The target was a cytochrome c from Polynucleobacter, possibly a single domain of the full protein. Its binding site comprised a helical surface bearing both aromatic and charged side chains, an adjoining β-strand and nearby loops.

Target sequence: MKLKFLGAFLCTTLLLGCSPKAPQTNSSLSLKQVMEWVIDPNADVIWDSVKSISNAQGTTEIYPRTDAQWEAVRNSAATLVEAGNLLMIEGRAKDNKQWMDFANQLSKASELVLKATQDKDKDALFDAGGNIYNACKACHDRYADFDKQASK

Starting design, a 69-residue minibinder: DDDDYYDFDRAVIETDNAIYEVKDDNSLELIESDDDDDDDIDYVDIDNGKFTIIDKDGNTYKSPGPKFI

A model of the two together, with the target as the first chain:
């Protein structure tokens, strides 16, 4: 076939040799600010959205009942899915191994909440809220002691 | 000491009148309260992030996860 195909292959080869430029990220908020202003408030929306109280008079259940209430929980869940990425940003992450696993655990637990809001499933919401607690506690236990050790 | 609990990352249970820290052994430590009686939690169990709390009046509270402060 014609010489034109030969030129097209050369252009394709040159494109395959280029490495993508790493994106520049913004880390103007500290880890503490991300925890207090982004993660904690949205975890609280989820945890406050589903609970029960049982006494001699019976059981009162709290869970999202209106579309607006389910949407509020969904929005907080979506924010926490992305907050795993916020934790991975250089300047906040304490290492590039176990820290990344914990950030992913938060995102994955938050995806379970998101799924529960799509299904409007209060029992799945309760369980997935527990998974968010596990992600928070595991990371805090591992790295809170590490920070205290370093400060000595 | 080697426990820097002021690091605001403490798991807490907040009642109408008090804030309790969730310790590593799942016990509760009172950290803030009104001047009222602040010993109103009798039992806590944590199962895969799902909390069951019983107060001294026998009321049972179930919730996923506490707050962190």
């Amino acid at each position: 076939m014609k010489l034109k195909f030969l030129g097209a292959f050369l252009c394709t080869t040159l494109l395959l040799g280029c490495s993508p430029k790493a994106p520049q990220t913004n880390s103007s908020l500290s880890l503490k600010q991300v925890m207090e202003w982004v993660i904690d408030p949205n975890a609280d929306v989820i945890w406050d959205s589903v609970k029960s109280i049982s006494n001699a008079q019976g059981t009162t259940e709290i869970y999202p009942r209106t579309d607006a209430q389910w949407e509020a929980v969904r929005n907080s869940a979506a924010t926490l899915v992305e907050a795993g990425n916020l934790l991975m940003i250089e300047g906040r992450a304490k290492d590039n191994k176990q820290w990344m696993d914990f950030a992913n655990q938060l995102s994955k637990a938050s995806e379970l909440v998101l799924k529960a809001t799509q299904d409007k499933d209060k029992d799945a919401l309760f369980d997935a809220g527990g998974n968010i607690y596990n992600a928070c506690k595991a990371c805090h236990d591992r790295y809170a002691d590490f920070d205290k050790q370093a400060s000595k | 000491d080697d426990d820097d609990y002021y690091d605001f990352d403490r798991a807490v249970i907040e009642t109408d009148n008090a804030i309790y820290e969730v310790k590593d052994d799942n016990s509760l430590e009172l950290i803030e309260s009104d001047d009222d009686d602040d010993d109103d939690i009798d039992y806590v169990d944590i199962d895969n992030g799902k909390f069951t709390i019983i107060d001294k009046d026998g009321n049972t509270y179930k919730s996923p996860g506490p707050k962190f402060i």

All structures and changes in binding described here were predicted by a model, and none was measured. Each variant was made from the best design up to that point, termed the reference, and compared with it. Replaced residues belong to the binder, and their contact partners to the target.

## Variant 1

Gly49 was changed to Phe, and Pro64 to Tyr. The glycine, in a loop, had hydrogen-bonded through its backbone to target Asn134, while the proline, in a strand, lay against Trp47, Val50, Phe126 and Gly129. By the model, this variant was much less likely to bind. It could not be placed reliably on the target. Either bulky ring may have crowded a close-fitting surface, but their effects were not separated.

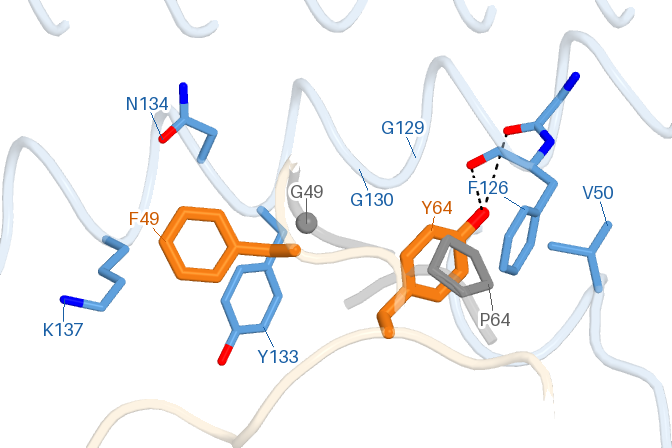
Gly49 to Phe and Pro64 to Tyr near target Val50, Phe126, Gly129 and Asn134, with old side chains gray, new ones orange and target residues blue. These views use one predicted model apiece and draw its polar contacts as dashes; the text goes by what most predictions agree on, which may be fewer bonds.

## Variant 2

Phe8 to Glu was combined with Tyr61 to Asn. The phenylalanine, in a loop, had no consistent partner, and the tyrosine, in a strand, rested on target Ile53. The predicted likelihood of binding fell. Glu8 formed a salt bridge with Lys148, but Asn61 only grazed Ser52 and Ile53. Lost hydrophobic packing may have outweighed the new charge pair, although neither replacement was tested alone.

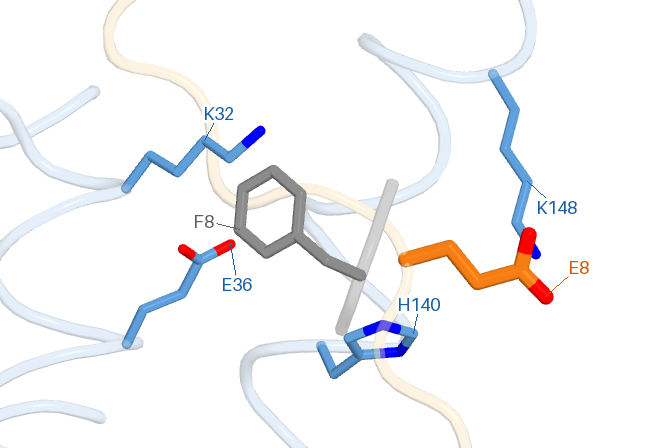
Phe8 to Glu, with target Lys32, Glu36, His140 and Lys148.

## Variant 3

The replacement Asp24 to Lys altered a loop residue that had formed a salt bridge with target Lys137 while lying close to the like-charged Asp141. The model judged the variant more likely to bind, and it became the reference.

Lys24 lay against Asp141 and hydrogen-bonded to that residue's backbone, while its own backbone bonded to Lys137. Relief of repulsion between the two aspartates probably helped. The binder's N-terminal loop also changed its contacts: Tyr6 reached target Gln149 and Asp7 reached Leu31, while Asp9 lost a hydrogen bond to His140.

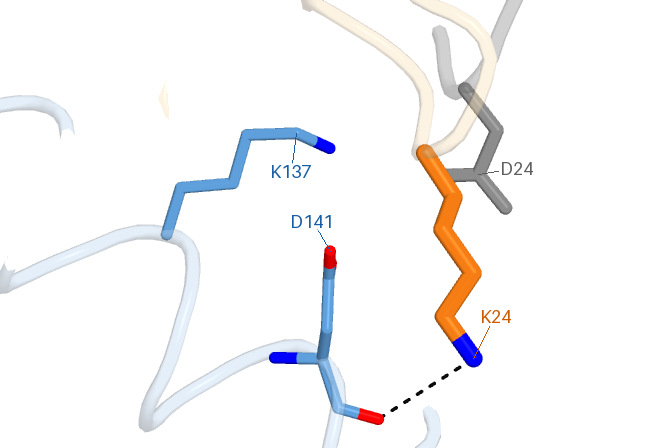
Asp24 to Lys, with target Lys137 and Asp141.

## Variant 4

Phe8 was changed to Tyr. In the new reference, the phenylalanine sat among target Leu31, Met35, Trp99, His140, Tyr143, Ala144 and Phe146. The variant was predicted to be less likely to bind. Tyr8 retained only Met35, and the neighboring binder residues let go of Gln149 and Leu31. The largely nonpolar pocket apparently had no room or suitable partner for the added hydroxyl.

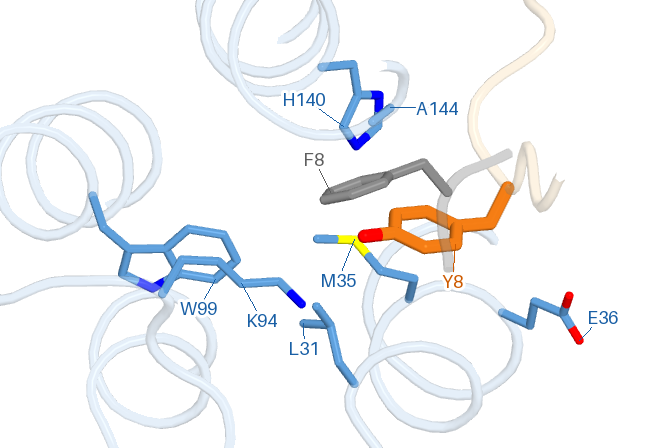
Phe8 to Tyr, with target Leu31, Met35, Trp99, His140 and Ala144.

## Variant 5

Pro66 to Ala removed a ring from a loop position that touched target Trp47 and Tyr133. Binding was about as likely as before, by the model, and the reference was retained. Ala66 kept Tyr133 but not Trp47, and a few backbone hydrogen bonds were exchanged elsewhere. The proline ring seemed dispensable.

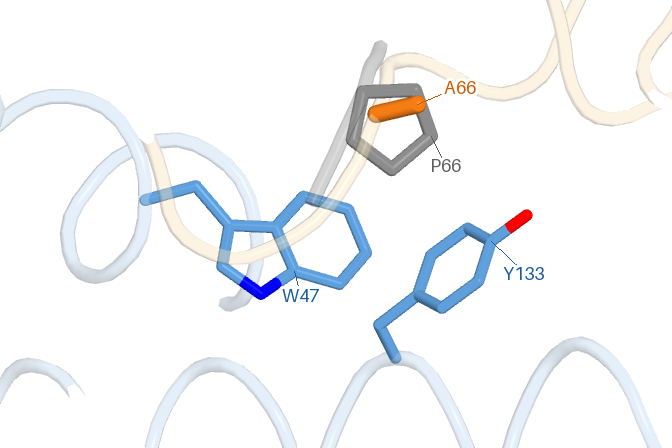
Pro66 to Ala, with target Trp47 and Tyr133.

## Variant 6

Asn26, a strand residue in marginal contact with target Lys137, was changed to Ser. The model rated this variant less likely to bind. Ser26 was equally peripheral, and binder Tyr6 lost its hold on Gln149. The local contacts did not explain the decline.

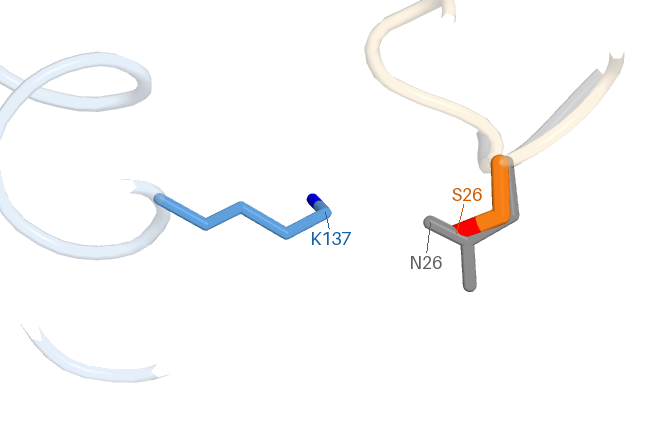
Asn26 to Ser, with target Lys137.

## Variant 7

Asp3 to Asn neutralized an N-terminal residue that had no lasting contact with the target. The predicted chance of binding was essentially unchanged, and the replacement was not adopted. Asn3 found no steady partner either, which probably explained why the charge mattered little.

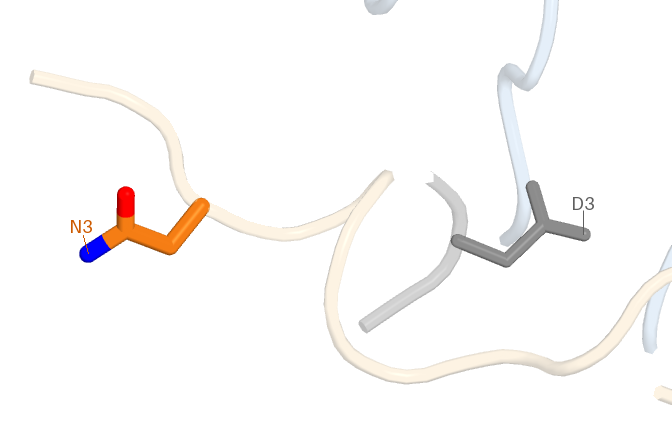
Asp3 to Asn, with the old binder overlaid on the new pose and no target residue near enough to be drawn.

## Variant 8

Lys67 to Glu reversed the charge of a strand residue that had lightly touched target Asp44. Binding became less likely in the model. Glu67 formed a salt bridge with Lys51 but also approached the like-charged Asp48, and binder Phe68 lost its packing against Trp47. A carboxylate was probably a poor match for this acidic stretch of helix, despite the new pairing.

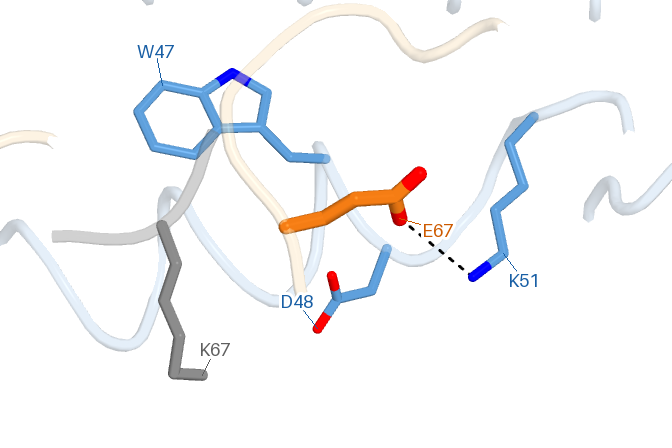
Lys67 to Glu, with target Trp47, Asp48 and Lys51 and the old binder overlaid on the new pose.

## Variant 9

Arg10 was changed to Phe. From its strand, the arginine had lain against target Phe146 and hydrogen-bonded to its backbone. The result was less likely to bind, by the model. Phe10 settled instead against Tyr133, Cys136, Lys137 and His140, the binder shifted, and its N-terminal loop left Gln149 and Leu31. The new packing apparently did not compensate for losing the arginine's attachment.

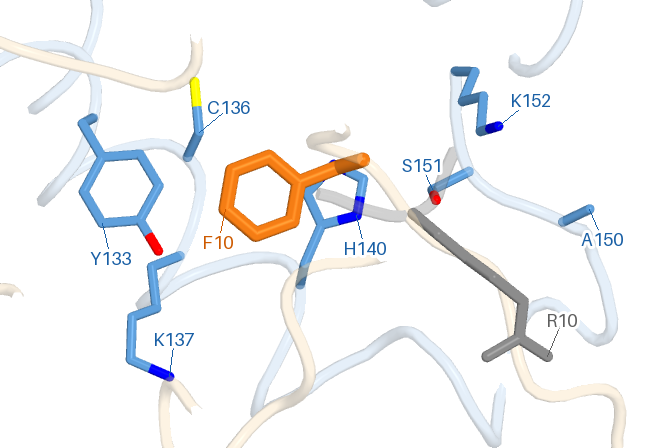
Arg10 to Phe, with target Tyr133, Cys136, Lys137 and His140.

## Variant 10

Ala11 to Lys lengthened a strand residue that had only brushed target Tyr133. The modelled likelihood of binding dropped sharply. Lys11 formed a salt bridge with Asp141 but came close to the like-charged Lys137, and the binder moved on the target. The long side chain may not have fitted in the original arrangement.

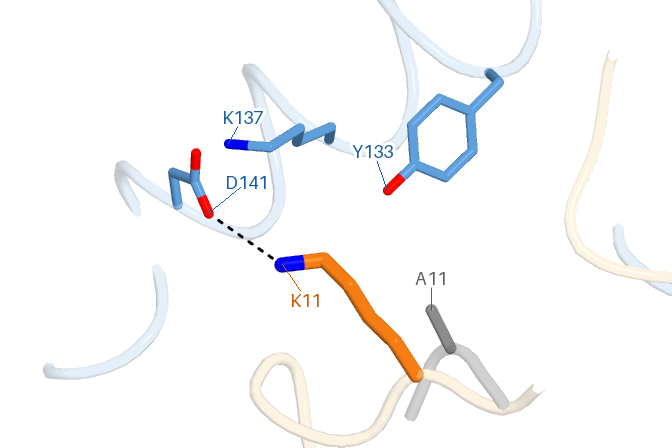
Ala11 to Lys, with target Tyr133, Lys137 and Asp141.

## Variant 11

Tyr6 was changed to Ser. This loop tyrosine had rested on target Gln149 and Lys152 and hydrogen-bonded to the Gln149 backbone. The model found binding neither more nor less likely, so the reference stood. Ser6 made a backbone hydrogen bond to Lys32 instead, suggesting that the tyrosine's contacts with the target's tail were replaceable.

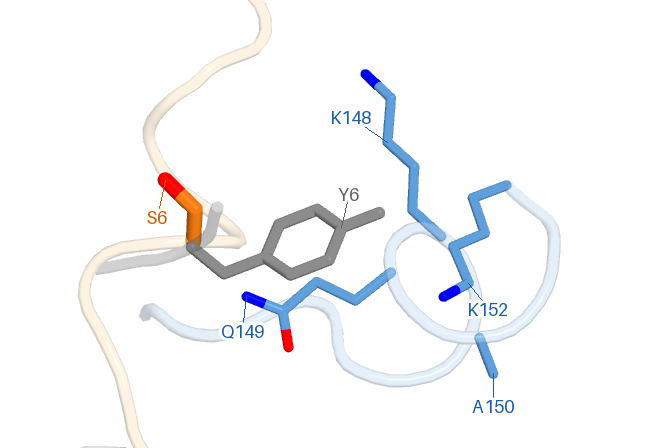
Tyr6 to Ser, with target Lys148, Gln149, Ala150 and Lys152.

## Variant 12

Arg10 to Tyr replaced the residue that had packed against and hydrogen-bonded to target Phe146. This variant was computed to be less likely to bind. Tyr10 lay against Lys137 and His140, the binder shifted, and its Asp7 lost both Leu31 and a salt bridge with Lys94. Both aromatic replacements had abandoned Phe146, suggesting that the arginine's long, flexible side chain helped position the binder.

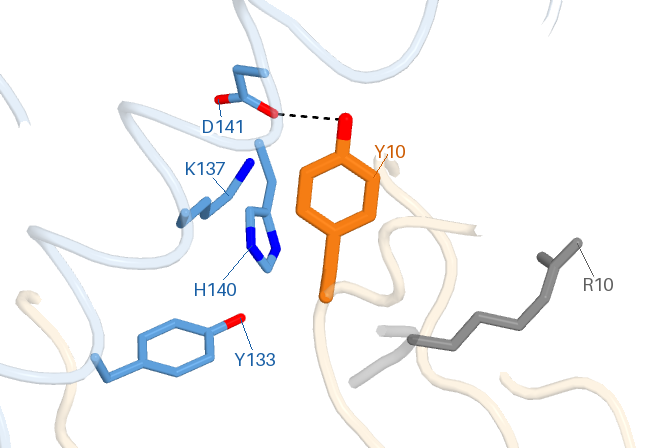
Arg10 to Tyr, with target Tyr133, Lys137, His140 and Asp141 and the old binder overlaid on the new pose.

## Variant 13

Ala11, at the edge of target Tyr133, was changed to Trp. By the model, binding was far less likely. The indole packed against Trp47, Tyr133 and Cys136, but the binder was displaced and its Tyr6 moved to Lys32, Met35 and Glu36. As with lysine, the larger side chain seemed to gain contacts at the expense of the overall fit.

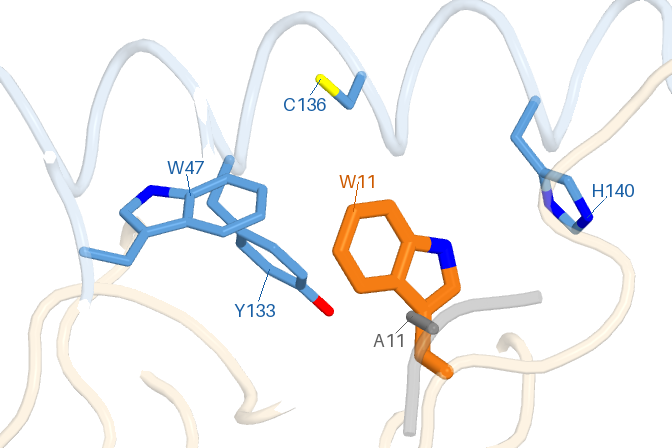
Ala11 to Trp, with target Trp47, Tyr133, Cys136 and His140.

## Variant 14

Tyr6 to Asp substituted a short acidic residue for the ring that lay on target Gln149 and Lys152. The model saw no appreciable difference in the likelihood of binding, and the replacement was not kept. Asp6 formed a salt bridge with Lys32. Together with the serine result, this suggested that the loop could find alternative partners at little cost.

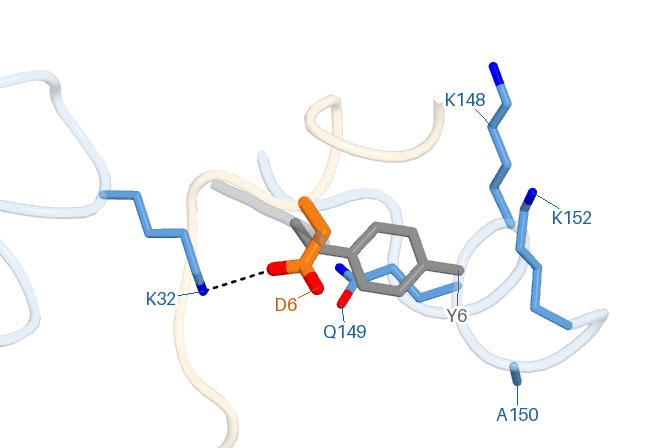
Tyr6 to Asp, with target Lys32, Lys148, Gln149 and Lys152.

## Variant 15

Ala11 to Val added two methyl groups at the position that grazed target Tyr133. The variant was much less likely to bind, according to the model. Val11 packed against Tyr133, but the binder again shifted, and its contacts with Gln149 and Leu31 were lost. Since charged, aromatic and small branched side chains all fared similarly, size was the likeliest constraint.

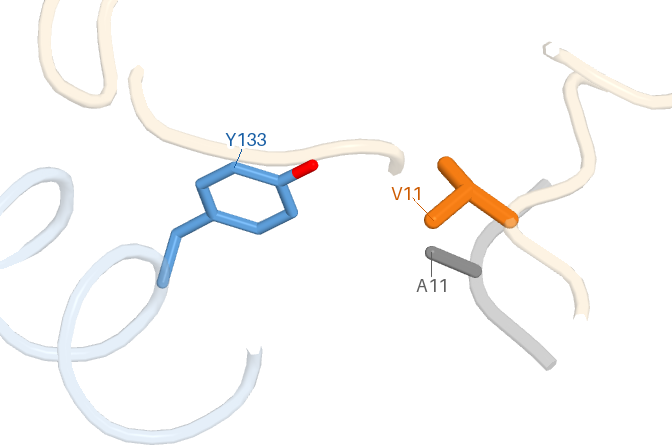
Ala11 to Val, with target Tyr133.

## Variant 16

Thr60 to Ile was combined with Pro66 to Ala. The threonine had paired backbone to backbone with Ser54 in the target's strand, and the proline had touched Trp47 and Tyr133. The model found this variant more likely to bind, and it became the reference.

Ile60 preserved the strand pairing, and Ala66 kept Tyr133. Elsewhere, binder Asp9 regained its backbone bond to His140 and Ala11 settled against Tyr133 and Lys137, while the Gln149 and Leu31 contacts of Tyr6 and Asp7 were lost. Because Pro66 to Ala had been neutral alone, the gain probably required Ile60, by itself or in combination. Isoleucine suits β-strands, but it made no new contact that would explain the result.

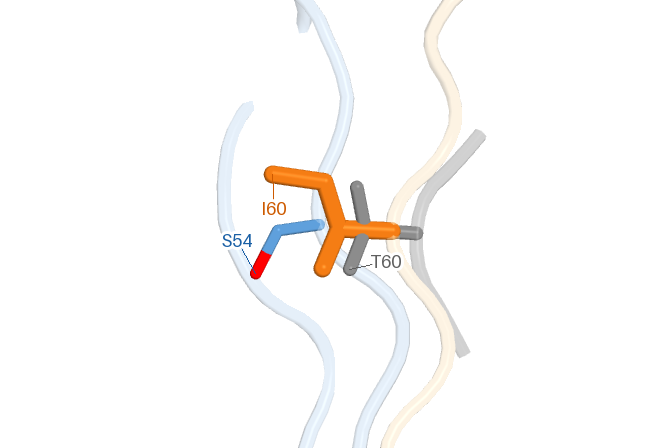
Thr60 to Ile, with target Ser54.

## Variant 17

Tyr6 was changed to His, and Tyr61 to Pro. The former now only grazed target Lys148, while the latter lay on Ile53. Binding was predicted to be far less likely, and no reliable placement emerged. Proline lacks a backbone NH and tends to distort strands, so it may have disrupted the pairing made by binder residues 60 and 62. Position 6 had tolerated other replacements, although histidine was not tested alone.

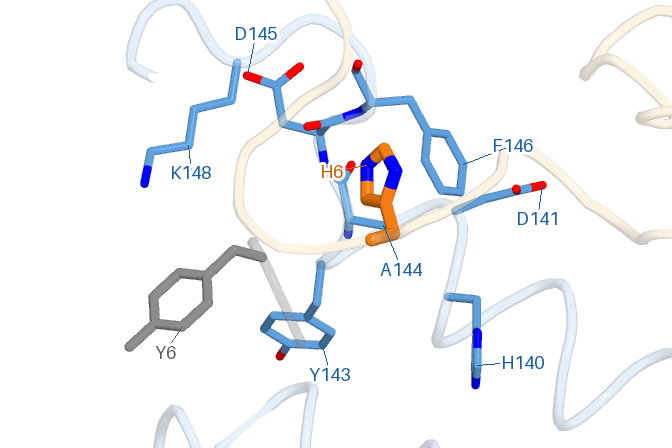
Tyr6 to His, with target His140, Tyr143, Phe146 and Lys148 and the variant overlaid on the earlier design's pose.

## Variant 18

Val22 to Gln accompanied Gly65 to Arg. The valine, in a strand, had packed against target Lys137 and bonded to it through the backbone, and the glycine, in a loop, had lightly touched Trp47 and Tyr133. The pair left the binder much less likely to bind, by the model.

Gln22 hydrogen-bonded to Tyr133 and stayed against Lys137. Arg65 formed salt bridges with Asp44 and Asp48 and lay on Trp47 and Tyr133. However, binder Arg10 lost its packing on Phe146, and Ala11 on Tyr133. Crowding around Tyr133 was a possible cause, but neither replacement could be singled out.

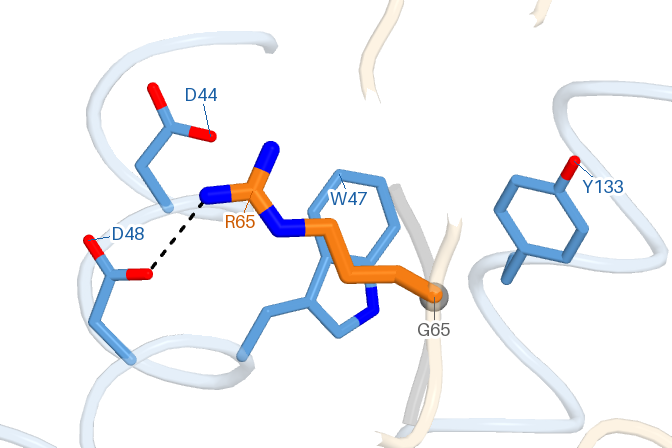
Gly65 to Arg, with target Asp44, Trp47, Asp48 and Tyr133.

## Final design and interface preferences

The best design was variant 16, which carried Asp24 to Lys, Thr60 to Ile and Pro66 to Ala. Its interface was modelled with confidence, and it was predicted to be much more likely to bind than the starting design.

Final sequence: DDDDYYDFDRAVIETDNAIYEVKKDNSLELIESDDDDDDDIDYVDIDNGKFTIIDKDGNIYKSPGAKFI

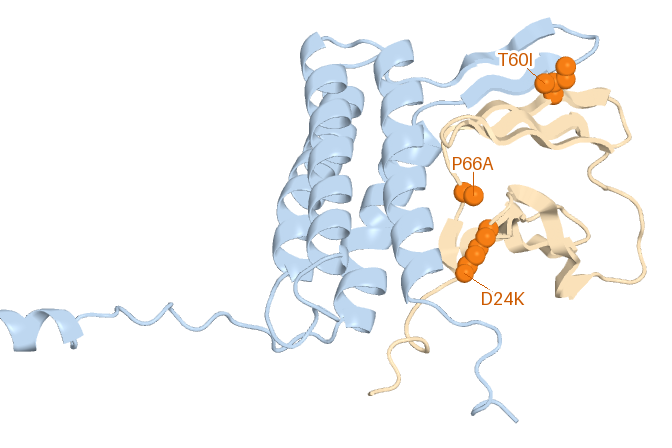
The final complex, with the target pale blue, the binder pale orange and side chains that differ from the start shown as orange spheres.

The predictions favored a binder that paired with the target's strand at Ser52 and Ser54 through the backbone of positions 62 and 60, with Tyr61 covering Ile53. Binder Pro64, Phe51 and Phe68 supplied nonpolar packing across target Trp47, Phe126 and Tyr133, although none was varied alone. Single replacements supported phenylalanine at position 8 for the pocket around target Leu31 and Trp99, arginine at 10 beside Phe146, and alanine at 11 against Tyr133. Lysine was preferred to an acidic residue at 24, near target Asp141, and at 67, near Asp44 and Asp48. Asparagine was preferred to serine at 26, for unclear reasons, while positions 3, 6 and 66 tolerated the single replacements tried.

The predictions disfavored a hydroxyl on the ring at position 8, aromatic residues at 10 and larger side chains at 11. Paired replacements also argued, less directly, against proline at 61 and added bulk at 49, 64 or 65. New salt bridges and extra packing did not raise the predicted likelihood of binding when the existing fit was disturbed.